A nanobody against a bacterial cupin domain

The starting design is a nanobody that sits on the β-strands of its target, a bacterial (S)-ureidoglycine aminohydrolase cupin domain-containing protein. The structures and outcomes here are all computed, and none has been confirmed by experiment.

Target sequence: MPTVNDITVQKPTEREITHCQTWPIWTCGVSEFEWEYTQTEKCLIIEGRVTISDNPDSGQTVSFGPGDFVVLPDRLKCFWKVTEPVKKHYNFQ

Starting nanobody: QVQLVESGGGLVQAGGSLRLSCAASGRLFRSLDIGWFRQAPGKERDIVAAISALDGSTYYADSVKGRFTISRDNAKNTVYLQMNSLKPEDTAVYYCNANQPGYPFGLGPFSWGQGTQVTVSS

Folding the sequences together gives this model.
Amino acid sequence: MPTVNDITVQKPTEREITHCQTWPIWTCGVSEFEWEYTQTEKCLIIEGRVTISDNPDSGQTVSFGPGDFVVLPDRLKCFWKVTEPVKKHYNFQ
Amino acid sequence: QVQLVESGGGLVQAGGSLRLSCAASGRLFRSLDIGWFRQAPGKERDIVAAISALDGSTYYADSVKGRFTISRDNAKNTVYLQMNSLKPEDTAVYYCNANQPGYPFGLGPFSWGQGTQVTVSS
Repeated sequence: MPTVNDITVQKPTEREITHCQTWPIWTCGVSEFEWEYTQTEKCLIIEGRVTISDNPDSGQTVSFGPGDFVVLPDRLKCFWKVTEPVKKHYNFQ
Repeated sequence: QVQLVESGGGLVQAGGSLRLSCAASGRLFRSLDIGWFRQAPGKERDIVAAISALDGSTYYADSVKGRFTISRDNAKNTVYLQMNSLKPEDTAVYYCNANQPGYPFGLGPFSWGQGTQVTVSS
């Protein structure tokens, strides 16, 4: 089963930035929620800050913010913490 | 994976009331935005009402404002649509759908169910 260690966070290439501009926008205010992926999600973060853990009490986390290209793997079970309001391009694979 | 089951439809006279239920299985219920939709014969499926998982905010289509109320019961994993002052034009199959907060309905991992028929007679 995937864990937060299987989330990739990297700076996007020029090709990735151009491609992401064709994807829809998602926004989310300061919040926390549990989620489980049934498809891989690719995101380009425009604004905000997110910390993701495997569960609410997990010490392992991955954080990302503006300018990051993020891949959240299929079957990942996780806990999202939006600490600054997020705006991102997203695509499900 | 997560299943949504609509119930509570039926035949009612104009001016009457019905309460629809959208029951979700699975542990993600508290994280779901849930919306009610309806489809009348020969028409497209239209949003009727929605309730946000994160702050409980609600949306209503203009045609139902003041008559319909959406609510969430986390203990029962169920979202309700209370429909009052029903009119013949409310006749439709009613569907619920859900997604992760902020994502469009109908595009996420949830299939549309069979729906529940509401028929309002004159």

Numbering is sequential along each chain. In the binder's CDR1, Arg27 forms a salt bridge with target Glu34, Ser31 hydrogen-bonds to that glutamate's backbone, and Leu28 and Leu32 lie against target Trp35. Leu54 of CDR2 touches target Ser31 and Phe33. From CDR3, Gln100 reaches target Trp35, Pro101 and Tyr103 meet target Trp26, and Pro109 rests on target Thr38. Each round mutates the binder and compares it with the reference, the best design so far.

Round 1. With p.Gln100Pro and p.Pro109Leu together, computed binding goes up. Position 100 in CDR3 gives up its hydrogen bond to target Trp35 but still packs against it, and neighbouring Pro101 now does too. Leu109 trades target Thr38 for Gln39 and Phe92, while binder Leu54 loses target Ser31. Added nonpolar contact may outweigh the losses, though neither mutation can be credited alone. Both enter the reference.

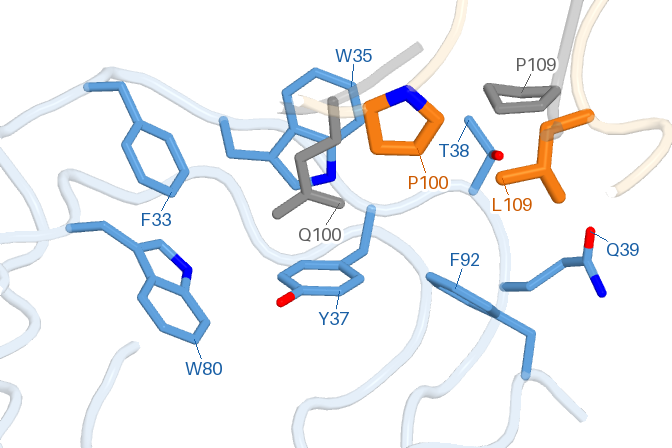
Close-up of p.Gln100Pro and p.Pro109Leu near target Trp35, Thr38, Gln39 and Phe92, with old side chains gray, new ones orange and target residues blue. Dashes in these pictures mark polar contacts in a single prediction; some don't hold up in repeat predictions, and the text doesn't count them.

Round 2. The mutation p.Leu28Ile is predicted to be helpful. Both side chains lie along target Glu34, Trp35 and Glu36, so the contacts do not explain the gain. Isoleucine branches closer to the backbone and may fit this strand more snugly. It is carried forward.

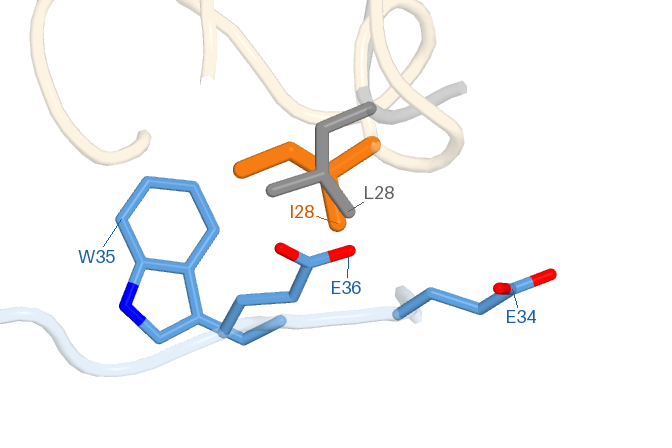
Position 28 with p.Leu28Ile, beside target Glu34, Trp35 and Glu36.

Round 3. At the same position, p.Ile28Asn gives a large predicted loss. Isoleucine covered target Glu34 to Glu36, whereas the asparagine variant cannot be placed reliably on the target. A polar amide is probably a poor cover for the tryptophan and the glutamates' carbon stems. Ile28 stays.

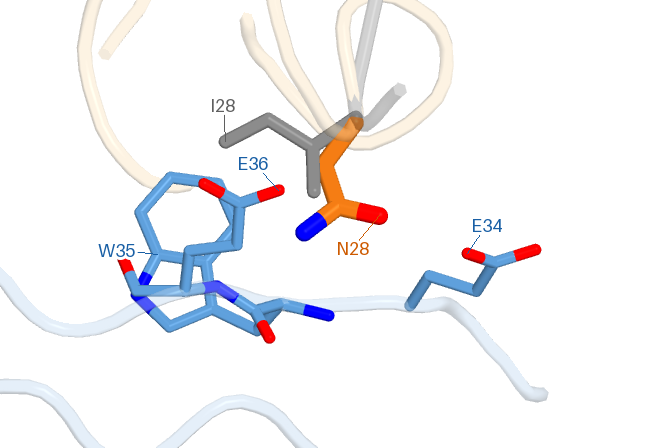
The p.Ile28Asn variant overlaid on the earlier pose, with target Glu34, Trp35 and Glu36.

Round 4. With p.Arg27Glu, the modelled interaction gets much weaker. In the reference, Arg27 forms salt bridges with target Glu34 and Glu36 and hydrogen-bonds to the backbone of Trp35. Glutamate keeps none of this and only grazes target Lys77. The acidic strand likely repels the reversed charge, and the reference retains arginine.

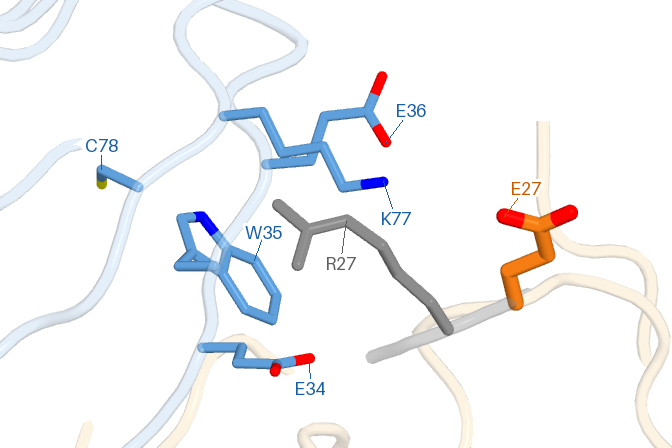
A view of p.Arg27Glu with target Glu34, Trp35, Glu36 and Lys77.

Round 5. The p.Tyr103Leu variant is expected to be a far weaker binder. Tyr103 nestles among target Trp26, Tyr90 and Phe92 and hydrogen-bonds to Glu41 and Lys88. With leucine, no dependable binding pose emerges. Hydrophobicity alone seems insufficient at a site offering both aromatic and polar partners, so tyrosine remains.

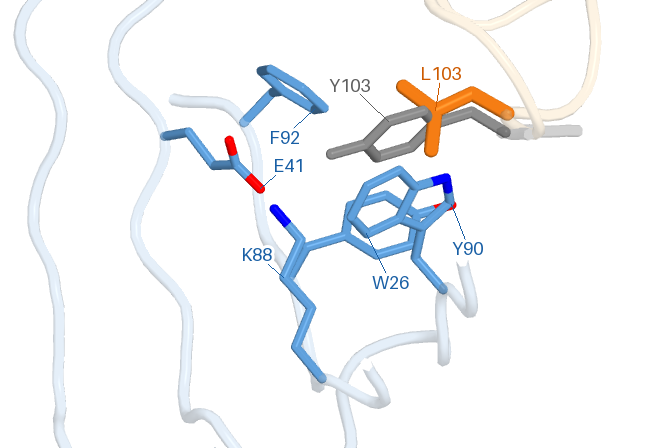
The site of p.Tyr103Leu among target Trp26, Glu41, Lys88, Tyr90 and Phe92.

Round 6. Restoring the original residue with p.Pro100Gln sends computed binding sharply down. Pro100 rested on target Trp35, and without it the docking becomes uncertain. Glutamine worked in the starting design, so proline's value may depend on its context, perhaps by bracing a loop that now carries Leu109. Pro100 is kept.

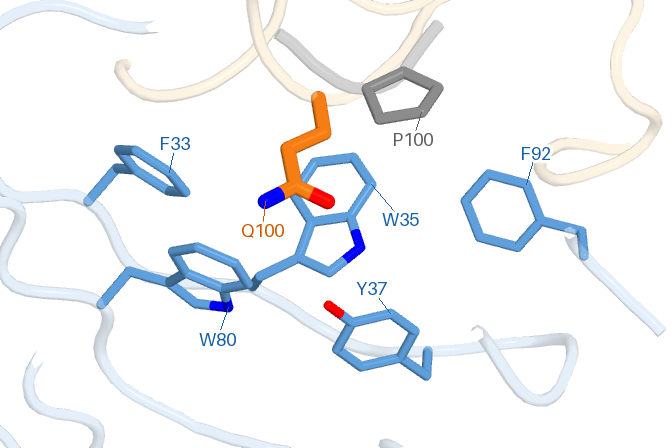
Close-up of p.Pro100Gln near target Phe33, Trp35 and Tyr37.

Round 7. The mutation p.Ile28Gly is predicted to be very harmful. It deletes the side chain lying on target Glu34, Trp35 and Glu36, and the complex has no convincing arrangement. Taken with asparagine, this suggests a need for nonpolar bulk here. The reference is unchanged.

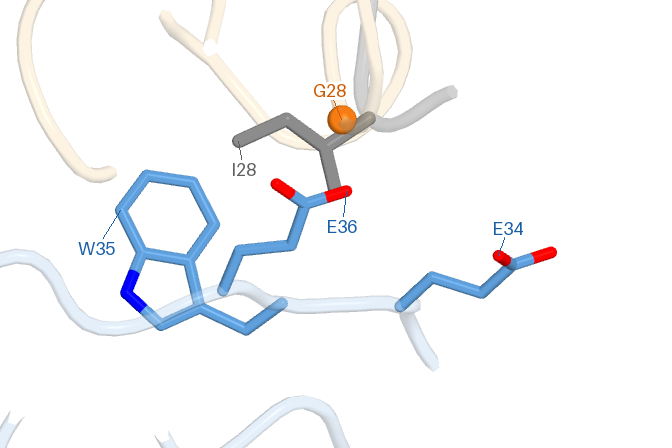
The p.Ile28Gly variant on the earlier pose, beside target Glu34, Trp35 and Glu36.

Round 8. Combining p.Ile34Met and p.Pro104Glu produces a large predicted loss. Binder Ile34 in CDR1 has no consistent target contact, and Pro104 in CDR3 only brushes target Tyr90, yet the variant's placement is unreliable. The contacts leave this unexplained; either mutation might disturb the binder's own shape. Neither is adopted.

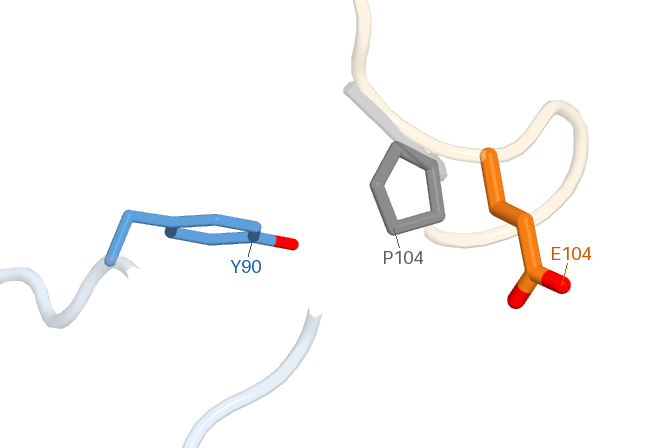
The p.Pro104Glu mutation near target Tyr90, with the variant laid onto the earlier pose.

Round 9. After p.Gly102Ala, computed binding drops steeply. Gly102 in CDR3 hardly meets target Trp26, but one added methyl group leaves the pose in doubt. There may be no room for it, or the turn between binder Pro101 and Tyr103 may need backbone angles that favor glycine. Gly102 stays.

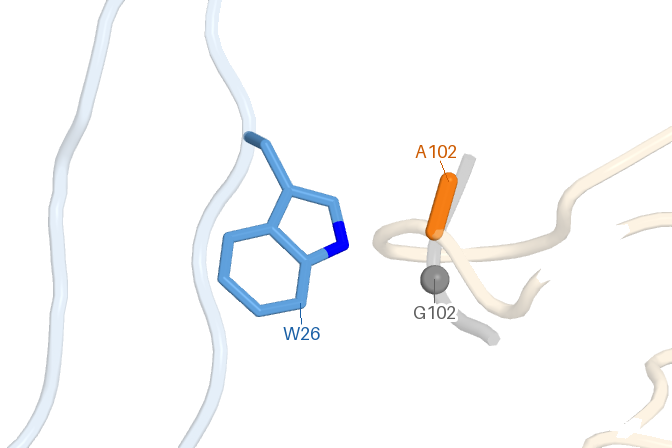
The p.Gly102Ala variant superimposed on the earlier pose, next to target Trp26.

Round 10. With p.Phe110Leu, the modelled interaction gets stronger. Both residues pack against target Trp35 from CDR3, and the contact changes lie in CDR1. Binder Arg27 lets go of target Glu36, salt bridge included, and settles against Glu34 and Pro56, while binder Ser31 shifts its packing from target Trp35 to Glu34. The smaller leucine may let the loops seat better. This variant becomes the reference.

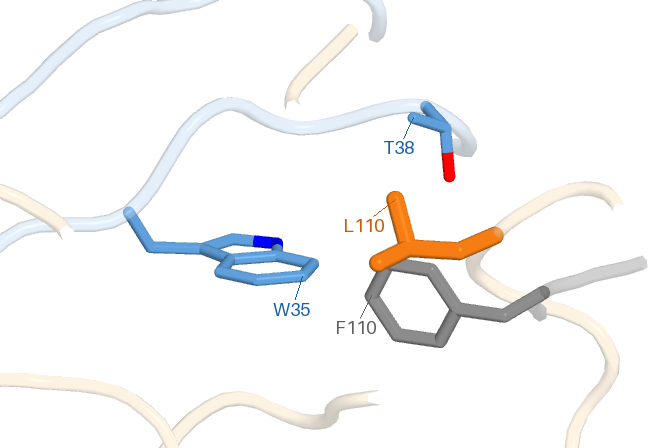
Position 110 with p.Phe110Leu, near target Trp35 and Thr38.

Round 11. The pair p.Gly108Ala and p.Leu110Asn is expected to make a much weaker binder. Position 108 skims target Gln39 before and after, but Asn110 scarcely reaches the Trp35 that leucine covered. Binder Arg27 and Ser31 lose their packing on target Glu34, and the serine loses its hydrogen bond, although binder Leu107 picks up target Tyr90. Uncovering the tryptophan is a plausible cause, but the alanine may contribute. Both are dropped.

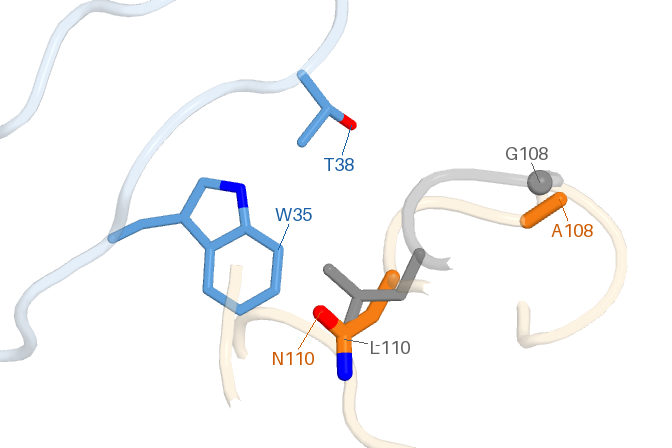
A view of p.Leu110Asn and p.Gly108Ala with target Trp35 and Thr38.

Round 12. A large predicted loss follows p.Leu109Ile. In the reference, Leu109 spans target Trp35 and Phe92, and its backbone hydrogen-bonds to Thr38. The isoleucine variant finds no clear seat. Since the two residues are isomers, shape is the likely issue, with the earlier branch perhaps crowding the backbone. Leucine is retained.

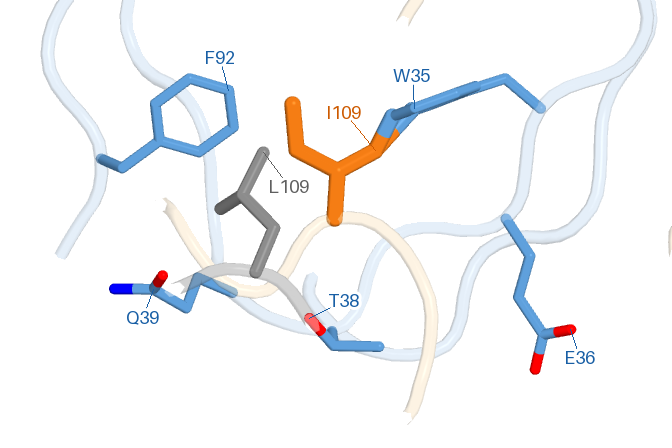
Close-up of p.Leu109Ile among target Trp35, Thr38, Gln39 and Phe92.

Round 13. With p.Leu109Ser, computed binding goes far down. Serine is short and polar, presumably unable to bridge target Trp35 and Phe92 as leucine does, and the modelled complex is unreliable. The reference keeps Leu109.

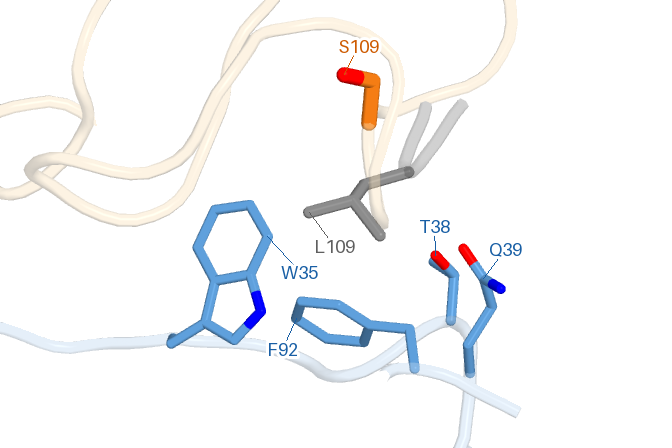
The site of p.Leu109Ser, with target Trp35, Thr38, Gln39 and Phe92.

Round 14. The mutation p.Gly102Val is predicted to be strongly harmful. A branched side chain replaces the glycine that skirts target Trp26, and no trustworthy pose results. As with alanine, crowding or backbone strain could account for it. Glycine remains.

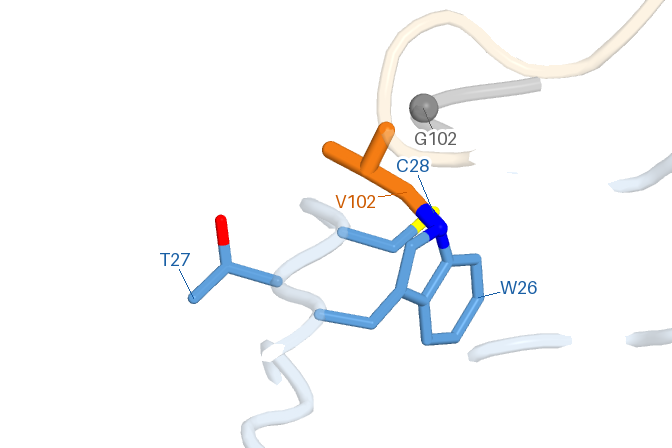
Position 102 with p.Gly102Val, beside target Trp26, Thr27 and Cys28.

Round 15. The modelled interaction weakens greatly with p.Tyr103Gln. Glutamine could in principle hydrogen-bond to target Glu41 and Lys88, but it has no ring to set against Trp26, Tyr90 and Phe92, and its position on the target is unresolved. Alongside the leucine result, this suggests that tyrosine serves by combining both chemistries. Tyr103 stays.

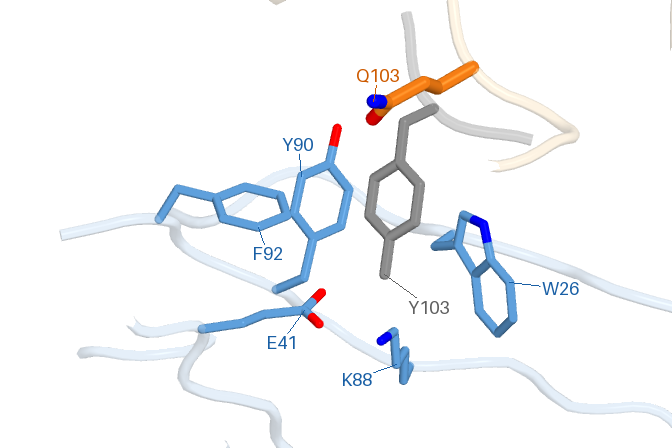
The p.Tyr103Gln variant on the earlier pose, among target Trp26, Glu41, Lys88, Tyr90 and Phe92.

Round 16. Together, p.Leu107Phe and p.Leu110Glu bring a large predicted loss. These CDR3 leucines lay on target Phe92 and Trp35 respectively, and the variant docks ambiguously. The bigger ring might crowd its site, or the charge might be costly to bury against tryptophan; the pair cannot tell us which. Both leucines remain.

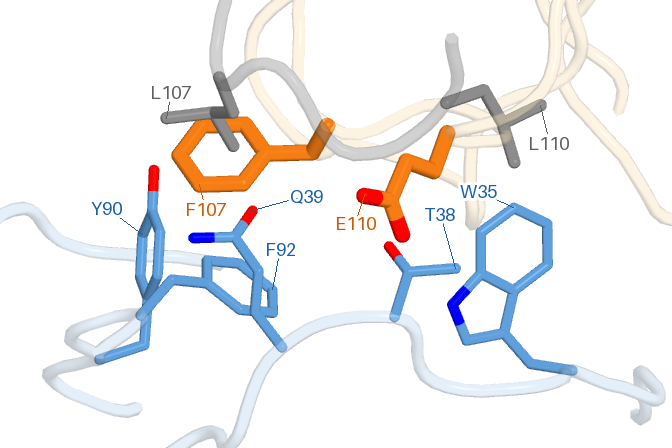
A view of p.Leu107Phe and p.Leu110Glu near target Trp35, Tyr90 and Phe92.

Round 17. A variant with p.Pro100Ala and p.Gly102Gln is expected to bind far more weakly. It replaces the proline on target Trp35 and the glycine beside target Trp26, leaving no well-defined complex. Both positions have already proved sensitive alone, so either could be responsible. The reference stands.

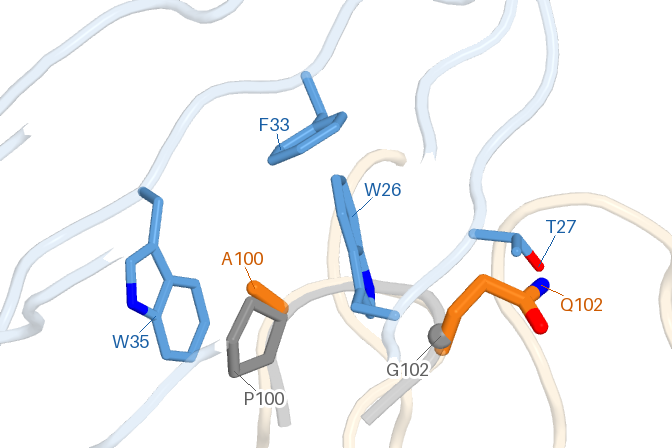
Close-up of p.Pro100Ala and p.Gly102Gln with target Trp26, Phe33 and Trp35.

Round 18. For p.Ser31Leu, computed binding falls heavily. Binder Ser31 tucks against target Phe33 and Glu34 and hydrogen-bonds to the latter's backbone. With leucine the pose is no longer secure, probably because the side chain lacks a hydroxyl and is too bulky for so close an approach. Serine is kept.

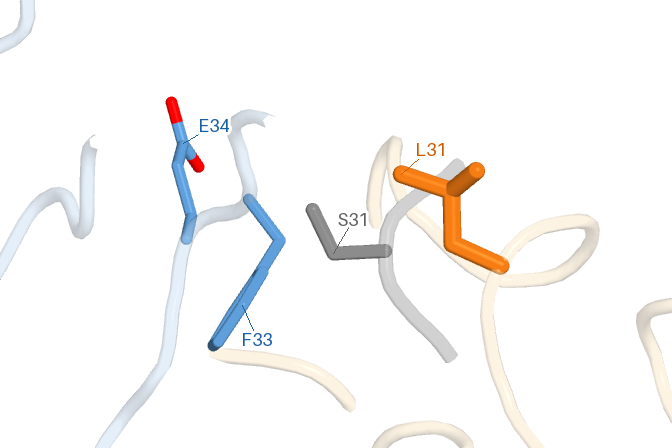
The site of p.Ser31Leu, beside target Phe33 and Glu34.

The best design overall comes from round 10 and carries p.Leu28Ile, p.Gln100Pro, p.Pro109Leu and p.Phe110Leu. It is expected to be a much stronger binder than the starting nanobody, and its interface is modelled with confidence.

Final nanobody: QVQLVESGGGLVQAGGSLRLSCAASGRIFRSLDIGWFRQAPGKERDIVAAISALDGSTYYADSVKGRFTISRDNAKNTVYLQMNSLKPEDTAVYYCNANPPGYPFGLGLLSWGQGTQVTVSS

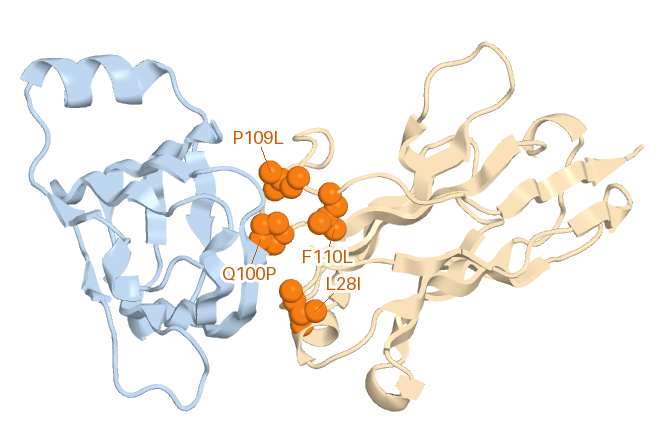
The whole final complex, with the target pale blue, the binder pale orange and side chains that differ from the start as orange spheres.

For this target, the predictions favor a closely fitted nonpolar collar around Trp35, supplied by binder Ile28, Leu32, Pro100, Leu109 and Leu110, with Leu107 and Leu109 also covering target Phe92. Shape matters, since isoleucine is preferred at binder position 28 and leucine at 109. They also favor a positive charge at binder position 27 facing target Glu34, a small hydrogen-bonding residue at binder position 31, and a tyrosine at 103 that packs among target Trp26, Tyr90 and Phe92 while bonding to Glu41 and Lys88. They disfavor a negative charge facing the acidic strand, polar or undersized residues in the collar, extra bulk at binder position 31, and every side chain tried in place of binder Gly102.